A surface of short helices and loops, rich in charged and polar side chains, is awkward to bind: any polar group buried there gives up water and needs a replacement partner. That was the problem posed by the omega subunit of DNA-directed RNA polymerase from Clostridia. Every structure and binding outcome described here was computed, not measured.

Target sequence: MRQPSLDILMGKMESKYALVVAAAKRARLLTDGAETLINVTPNEANKPVSIALEEIAAGKINVESPKGGIK

Starting antibody Fv: VH: DVQLQESGPSLVKPSQTLSLTCSVTGDSITSHRWSWIRKFPGNRLEYMGFVSSSGDTIYNPSLKSRISITRDTSKNQYYLDLNSVTTEDTATYYCANAGLDYWGQGTLVTVSA VL: DIVLTQSPATLSVTPGNSVSLSCRASQSIDDFLHWYQQKSHESPRLLIKYTEPYNSGIPSRFSGSGSGTDFTLSINSVETEDFGMYFCQQNYNFIATFGGGTKLEIK

Modelled complex:
């Protein structure tokens, strides 16, 4: 299983909401032809959403957190 | 303004290797992922696999022991090799980009003794 | 594999009438469902991407809907140029799959 741990993902972003939004946006880019930012393996890399999550865990994706009112 | 065009033999004998070329104009093949798709008689479409901008490949598991997708970046071309063909590999073969919004015109390959 | 089942296999329609084509996925694919038109001896043409028209060149009579497992391509007031094959396609996985197609023909 190559799913990044929740702990690593939460270290890269401030909320689960930001994680879901970032992964969904990145998955669409991957399905539309964007290159992966990590190595793809056949058994674990068939799903753009899973790749997006691994890219986030590896720090390859800049993610904005939902704001509390500033910005 | 990306254009793709398939080329290669239209007739291949069983047990031989089917080899096709996709020529890409209007974009560099090192900038995107590039795919092969085939359409069988009876209108069934099958996605065969892709080569990435870095040269890595992912293949449809149904073909992975027989398929190879390679490229020559100096010619802006990528290639399909399908080994050990049978009459069941008779199909129209298309090259396409990763998003499948740009397709070549297709080339019919018949596998017959 | 994610199996896409299209129905009906053939749909006969008089020009001017409206039709709906169905595509059902064997598992949820969110909105990663796309529609293509293919006329004889031509390459597939992308009509609907992520259930929305691909670009402004797609006639407004084509629309897509659905998410999850049930998807529909609607053609309002079919024109003679619309006859041909229609395929749904998913890329929820990197290895895409296609539906078996619906033939739209003149009644």
């Amino acid at each position: 299983m190559r799913q990044p741990s929740l702990d690593i993902l939460m270290g890269k972003m401030e909320s689960k909401y930001a994680l879901v939004v970032a992964a969904a946006k990145r998955a669409r880019l991957l399905t539309d032809g964007a290159e992966t930012l990590i190595n793809v393996t056949p058994n674990e890399a068939n799903k753009p959403v899973s790749i997006a999550l691994e890219e986030i865990a590896a720090g390859k994706i800049n993610v904005e957190s939902p704001k509390g009112g500033i910005k | 303004d990306v254009q793709l065009q398939e080329s290669g033999p239209s007739l291949v004998k069983p047990s031989q290797t089917l080899s096709l070329t996709c020529s890409v104009t209007g974009d560099s093949i090192t900038s995107h992922r590039w795919s092969w798709i085939r359409k069988f008689p009876g209108n069934r479409l099958e996605y065969m696999g892709f080569v990435s901008s870095s040269g890595d490949t992912i293949y449809n598991p149904s073909l992975k022991s027989r398929i190879s997708i390679t490229r020559d970046t100096s010619k802006n071309q990528y290639y399909l090799d399908l080994n050990s063909v049978t009459t069941e590999d008779t199909a129209t073969y298309y090259c396409a980009n990763a998003g499948l919004d740009y397709w070549g015109q297709g080339t019919l390959v018949t596998v017959s003794a | 594999d994610i199996v896409l089942t299209q129905s009906p296999a053939t749909l006969s329609v008089t020009p001017g009438n409206s039709v709906s084509l169905s595509c059902r996925a064997s598992q949820s694919i969110d909105d990663f469902l796309h529609w293509y038109q293919q006329k004889s001896h031509e390459s597939p043409r992308l009509l609907i991407k992520y259930t929305e028209p691909y670009n402004s060149g797609i006639p407004s009579r084509f629309s897509g809907s659905g998410s999850g497992t049930d998807f529909t391509l609607s053609i309002n007031s079919v024109e003679t140029e619309d006859f041909g094959m229609y395929f749904c396609q998913q890329n929820y996985n990197f290895i895409a799959t296609f539906g078996g197609g619906t033939k739209l023909e003149i009644k």

H: and L: mark the heavy and light chains, each numbered sequentially, and unprefixed residues belong to the target. Each step was made from, and compared with, the best design so far, called the reference. The starting Fv had no reliable placement on the target, so its residues had no assignable partners, and contacts cannot explain comparisons between designs that lacked such a placement.

Step 1 combined H:Gly99Leu, adding bulk in CDR-H3, with L:Tyr50Asn, removing an aromatic ring from CDR-L2. The pair was predicted to weaken binding.

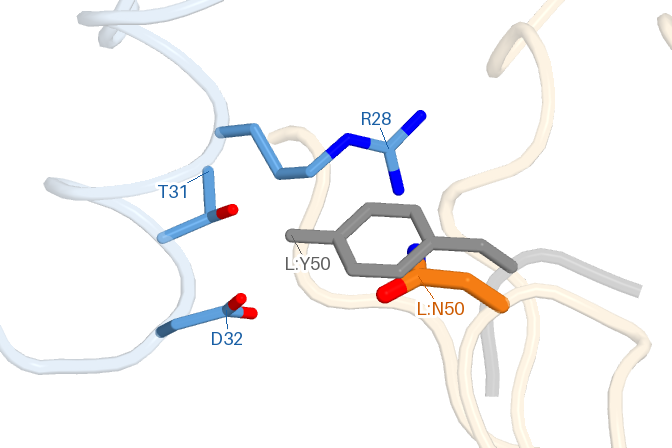
L:Tyr50Asn, with the old side chain gray, the new one orange, and target residues Arg28, Thr31 and Asp32 blue. Only one of the repeated predictions is pictured each time, with dashes for its possible hydrogen bonds; the text counts only contacts that most of the models share.

Step 2, L:Phe94Asp, replaced a hydrophobic ring in CDR-L3 with a small acid. Predicted binding weakened, perhaps because a carboxylate offers little nonpolar surface and is costly to bury.

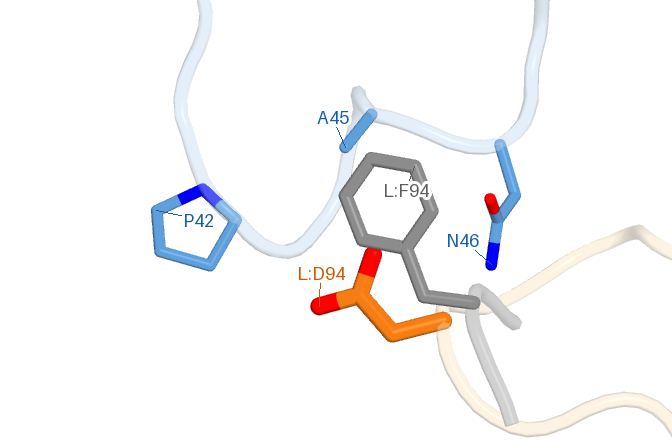
L:Phe94Asp with Pro42, Ala45 and Asn46, the old binder overlaid on the new pose.

Step 3 removed two light-chain rings through L:Phe32Leu in CDR-L1 and L:Tyr50Asp. Modelled binding fell, and either change could have been responsible.

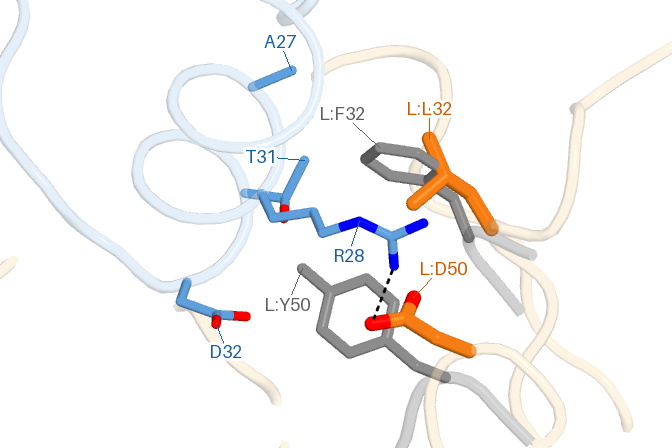
L:Tyr50Asp and L:Phe32Leu with Ala27, Arg28, Thr31 and Asp32.

Step 4 enlarged side chains in CDR-H1 and CDR-H2 with H:His32Tyr and H:Ser53Arg, while L:Asp31Asn neutralized an acid in CDR-L1. Together they were predicted to weaken binding.

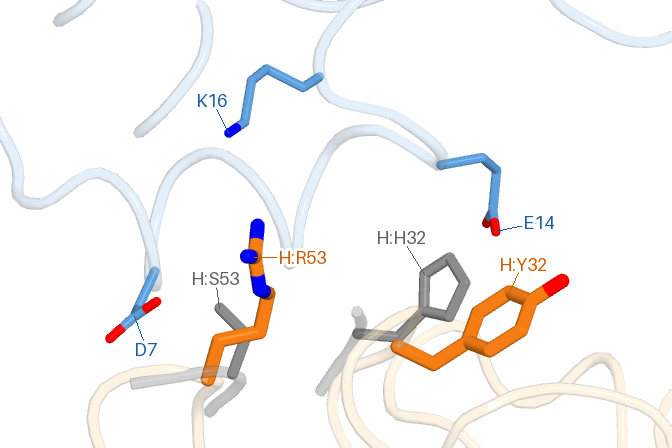
H:Ser53Arg and H:His32Tyr with Asp7, Glu14 and Lys16, the old binder overlaid on the new pose.

Step 5 tested H:Ser53Arg alone. Predicted binding was about the same, and the change was not kept. This suggested that the previous loss involved the other changes, on their own or combined with the arginine.

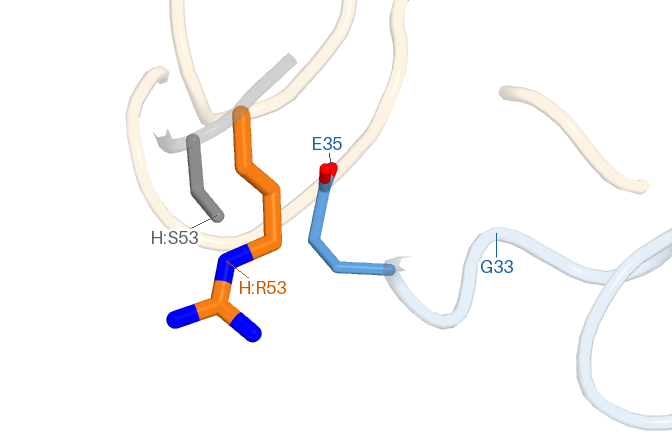
H:Ser53Arg with Gly33 and Glu35.

Step 6, H:Arg33Lys in CDR-H1, kept the positive charge but traded a guanidinium group for an amine. It made little difference to computed binding, so either cation seemed acceptable. Arginine stayed.

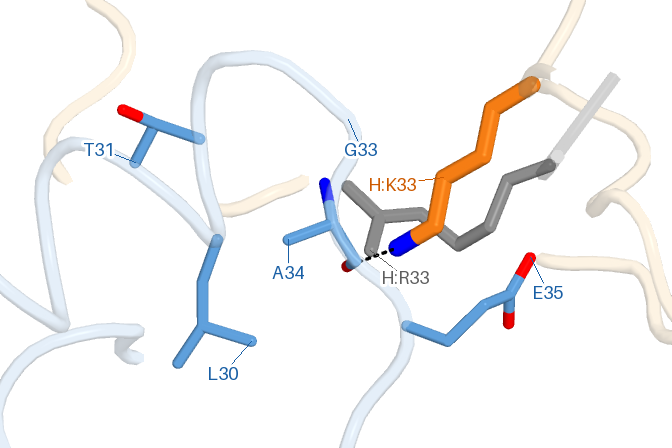
H:Arg33Lys with Leu30, Thr31, Gly33, Ala34 and Glu35.

Step 7 made the heavy chain more negative through H:Arg33Asn and H:Ser53Asp, and added a light-chain hydroxyl through L:Phe94Tyr. The prediction was for weaker binding.

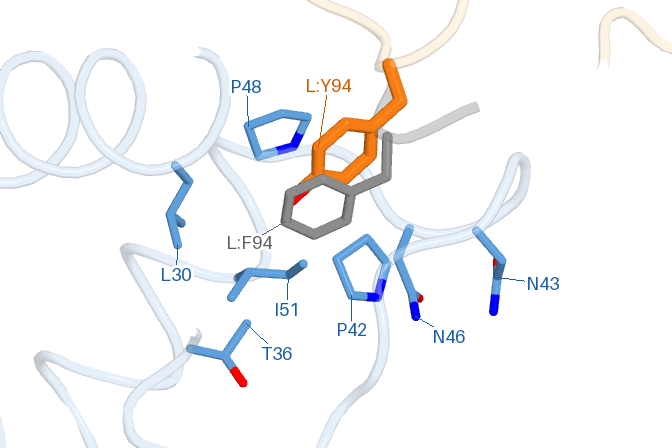
L:Phe94Tyr with Leu30, Pro42, Asn46, Pro48 and Ile51.

Step 8 placed an amide in CDR-H3 with H:Gly99Asn and a branched aliphatic group in CDR-L2 with L:Tyr50Val. Modelled binding weakened. Every replacement of L:Tyr50 so far had accompanied a loss, although none had been made alone.

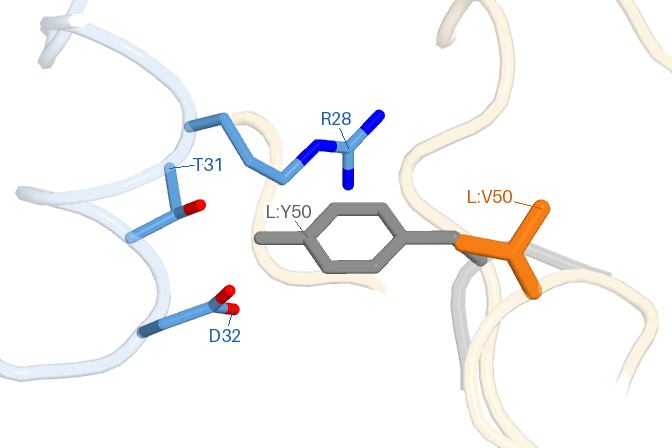
L:Tyr50Val with Arg28, Thr31 and Asp32.

Step 9 introduced a small polar side chain through H:Gly99Ser. Predicted binding held roughly level, and the reference stood. Glycine's unusual backbone freedom was apparently not essential there.

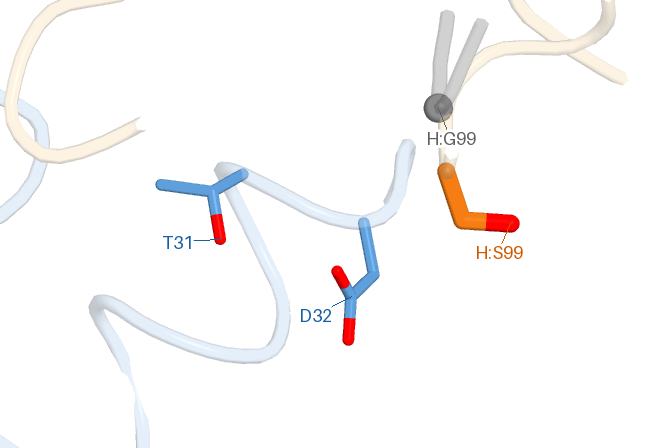
H:Gly99Ser with Thr31 and Asp32.

Step 10 joined H:Arg33Ser to two enlargements in CDR-L3, L:Asn91Gln and L:Asn93Tyr. This set was predicted to weaken binding.

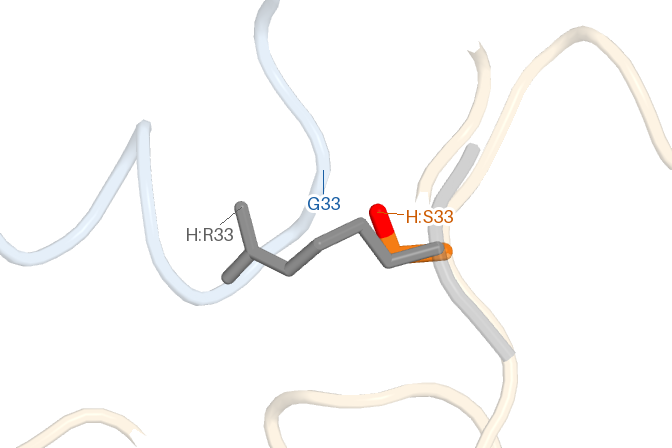
H:Arg33Ser with Gly33, the old binder overlaid on the new pose.

Step 11 shortened three large side chains with H:Arg33Ser, L:Tyr50Ser and L:Phe94Val. Computed binding declined, possibly because less surface remained for packing.

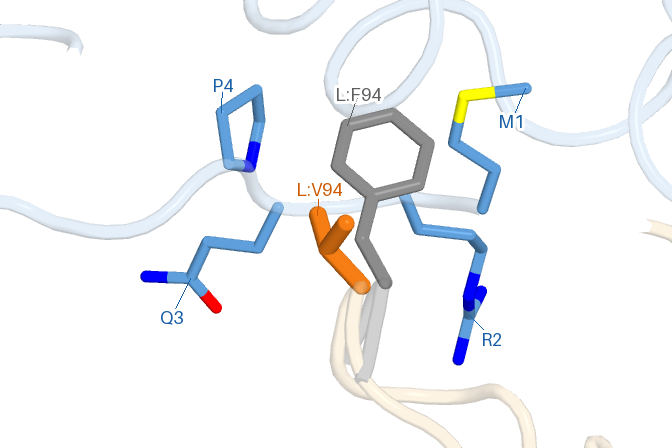
L:Phe94Val with Met1, Arg2, Gln3 and Pro4, the old binder overlaid on the new pose.

Step 12, H:Arg33Trp, kept a large side chain while removing its charge. Binding was predicted to weaken. Since lysine had been tolerated, the position probably needed positive charge or a flexible chain more than bulk.

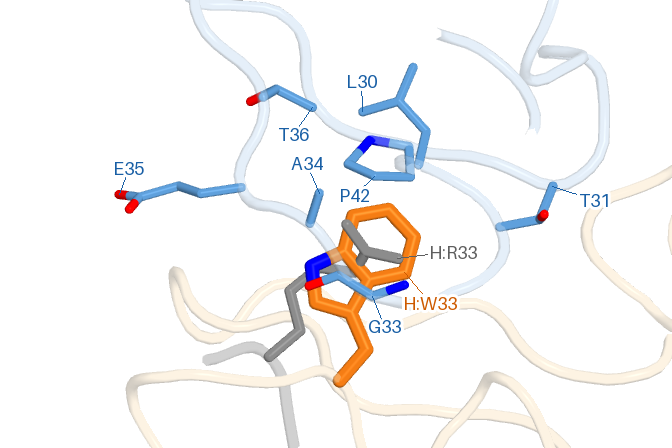
H:Arg33Trp with Leu30, Thr31, Gly33, Ala34 and Glu35.

Step 13 brought together H:Arg33Tyr, H:Ser52Asp in CDR-H2 and L:Asn93Thr. Weaker binding was predicted, consistent with a preference for a cation at H:33, though the accompanying changes clouded that reading.

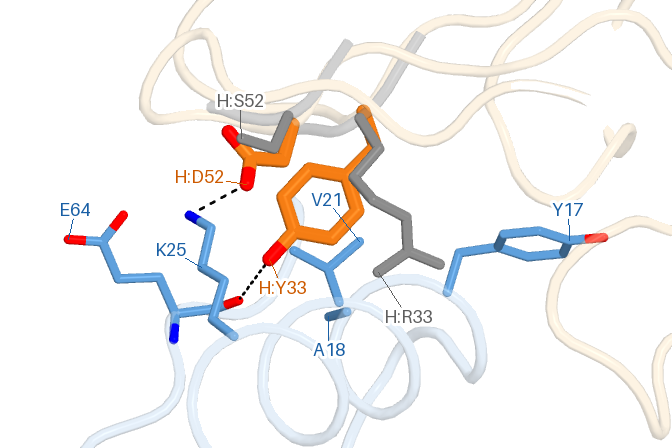
H:Arg33Tyr and H:Ser52Asp with Tyr17, Val21, Lys25 and Glu64, the old binder overlaid on the new pose.

Step 14 combined H:Gly99Leu, L:Phe32Tyr and L:Phe94Asp. Modelled binding weakened, as it had with L:Phe94Asp alone, and the starting Fv remained the reference.

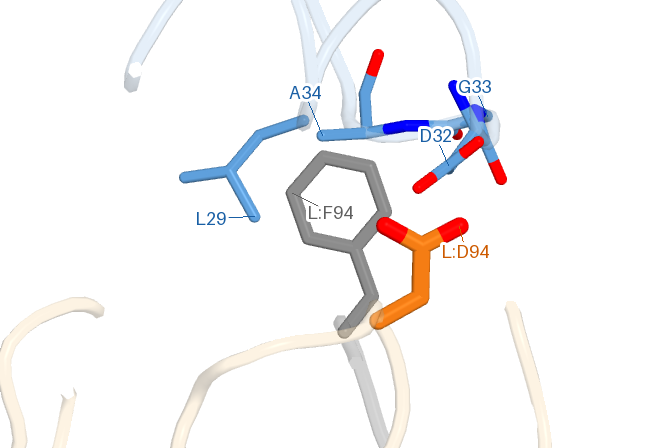
L:Phe94Asp with Leu29, Asp32, Gly33 and Ala34, the old binder overlaid on the new pose.

Step 15 moved a side-chain branch in CDR-H2 with H:Ile58Leu and added a methyl group with H:Gly99Ala. The pair was predicted to strengthen binding and became the reference. The Fv now had a well-defined placement, with H:Leu58 against Asn43 in a target loop and H:Ala99 against Asp32 at the end of a helix.

Alanine may have steadied CDR-H3 while filling a small space, and leucine may have fitted the target loop better than isoleucine. Neither change was isolated, however, and the neutral result with serine at H:99 suggested that merely replacing glycine was not enough.

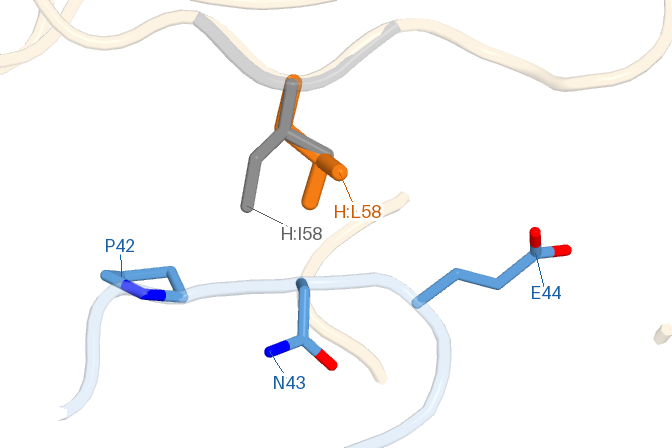
H:Ile58Leu with Pro42, Asn43 and Glu44, the old binder overlaid on the new pose.

Step 16 made H:Ser53Arg, H:Leu58Val and L:Asn91Ser. In the reference, H:Ser53 hydrogen-bonded to Glu35, H:Leu58 touched Asn43, and L:Asn91 both rested against Thr31 and hydrogen-bonded to it. Predicted binding strengthened, and all three changes were carried forward.

H:Arg53 now lay against Glu35 and L:Ser91 against Thr31, both without the earlier hydrogen bonds. H:Val58 reached Glu44 as well as Asn43, and L:Ile95 also met Glu44. Meanwhile, H:Phe50 lost contact with Pro42, and L:Phe32 with Thr31. The smaller side chains may have let the Fv settle closer to the Glu44 loop. Arginine near an acid was also electrostatically reasonable, but no salt bridge appeared, and that change alone had been neutral in the starting Fv. The gain could only be assigned to the set.

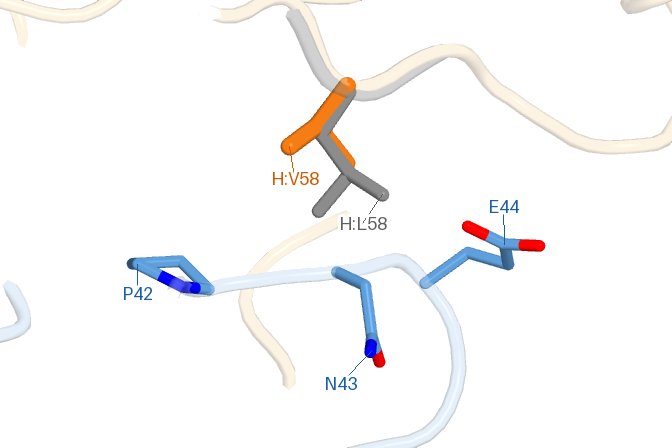
H:Leu58Val with Pro42, Asn43 and Glu44.

Step 17 was L:Ala96Lys in CDR-L3, where alanine had made no consistent contact with the target. This single change was predicted to strengthen binding and gave a new reference.

L:Lys96 hydrogen-bonded to both the backbone and the side chain of Thr31. Elsewhere, L:Phe32 regained its contact with Thr31, and L:Asn93 formed a hydrogen bond to Lys47. Thr31 sat near the C-terminal end of a helix, where carbonyl oxygens often lack helical partners and a positive group tends to be welcome. Lysine probably supplied the reach and the donor that alanine lacked, and may have steadied the neighboring contacts too.

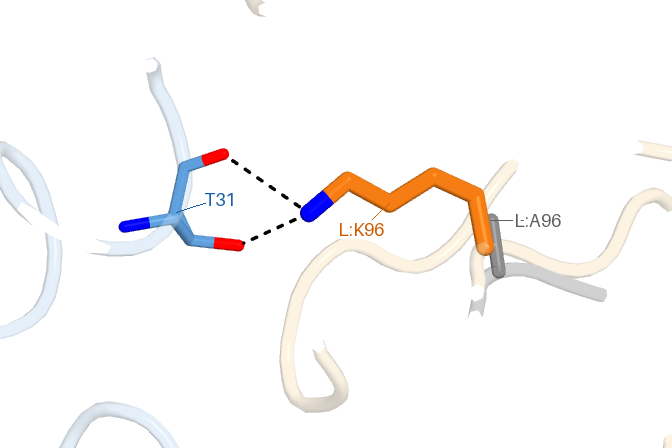
L:Ala96Lys with Thr31.

Step 18, H:Asp56Ser, removed a CDR-H2 acid that only grazed Thr41. Computed binding was essentially unchanged, so aspartate was retained. Serine made similarly marginal contact with Thr41, suggesting that the position was too peripheral for this swap to matter.

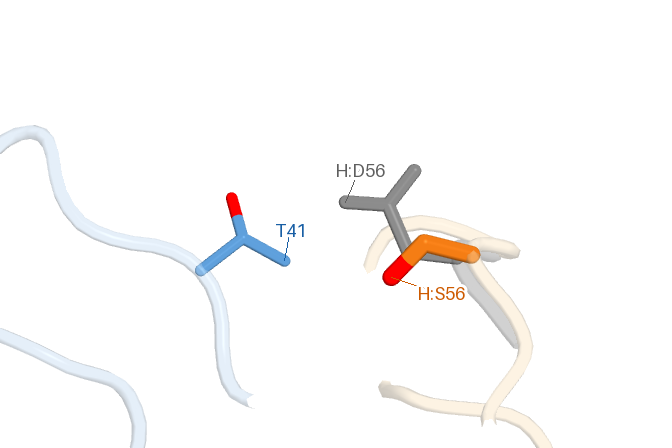
H:Asp56Ser with Thr41.

The best design overall came from step 17. It carried H:Ser53Arg, H:Ile58Val, H:Gly99Ala, L:Asn91Ser and L:Ala96Lys, had a confidently modelled interface, and was predicted to bind far better than the start.

Final Fv: VH: DVQLQESGPSLVKPSQTLSLTCSVTGDSITSHRWSWIRKFPGNRLEYMGFVSRSGDTVYNPSLKSRISITRDTSKNQYYLDLNSVTTEDTATYYCANAALDYWGQGTLVTVSA VL: DIVLTQSPATLSVTPGNSVSLSCRASQSIDDFLHWYQQKSHESPRLLIKYTEPYNSGIPSRFSGSGSGTDFTLSINSVETEDFGMYFCQQSYNFIKTFGGGTKLEIK

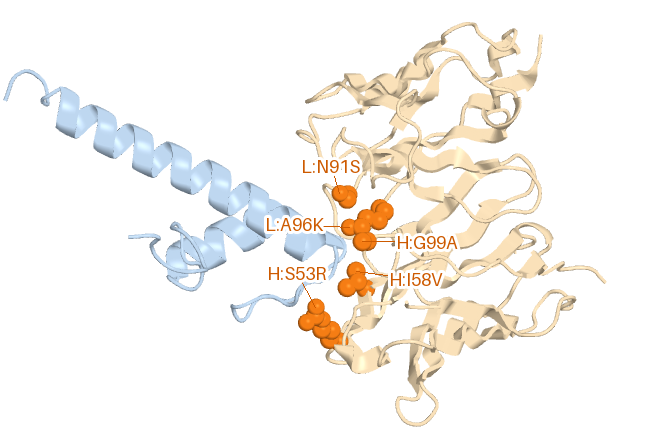
The whole final complex, with the target pale blue, the binder pale orange, and side chains that differ from the start as orange spheres.

Overall, the predictions favored a binder that offered long, positively charged hydrogen-bond donors to the backbone around the target's helix end. H:Arg33 bonded to the backbone of Leu30 and Ala34, while L:Lys96 engaged Thr31, joined in the final model by the backbone of L:Ser91. Complementary charges flanked them, with salt bridges from L:Asp31 to Arg28 and from framework residue L:Lys49 to Asp32.

Light-chain aromatics supplied much of the modelled packing. L:Phe32 covered Ala27, Arg28 and Thr31, L:Tyr50 lay on Arg28, and L:Tyr92 met Lys47 and Val49. L:Phe94 nestled among Pro42, Asn46, Lys47, Pro48 and Ile51, beside the polar link from L:Asn93 to Lys47. Compact nonpolar residues completed the fit, with H:Ala99 at Asp32, H:Val58 at Asn43 and Glu44, and H:Pro61 and L:Ile95 at Glu44.

The predictions argued most directly against tryptophan at H:33 and aspartate at L:94. Less certainly, because the changes came in groups, they disfavored other uncharged residues at H:33, leucine or asparagine at H:99, and losing the rings at L:32 or L:50. They favored keeping those aromatics, a small residue at H:99, and flexible cations at H:33 and L:96.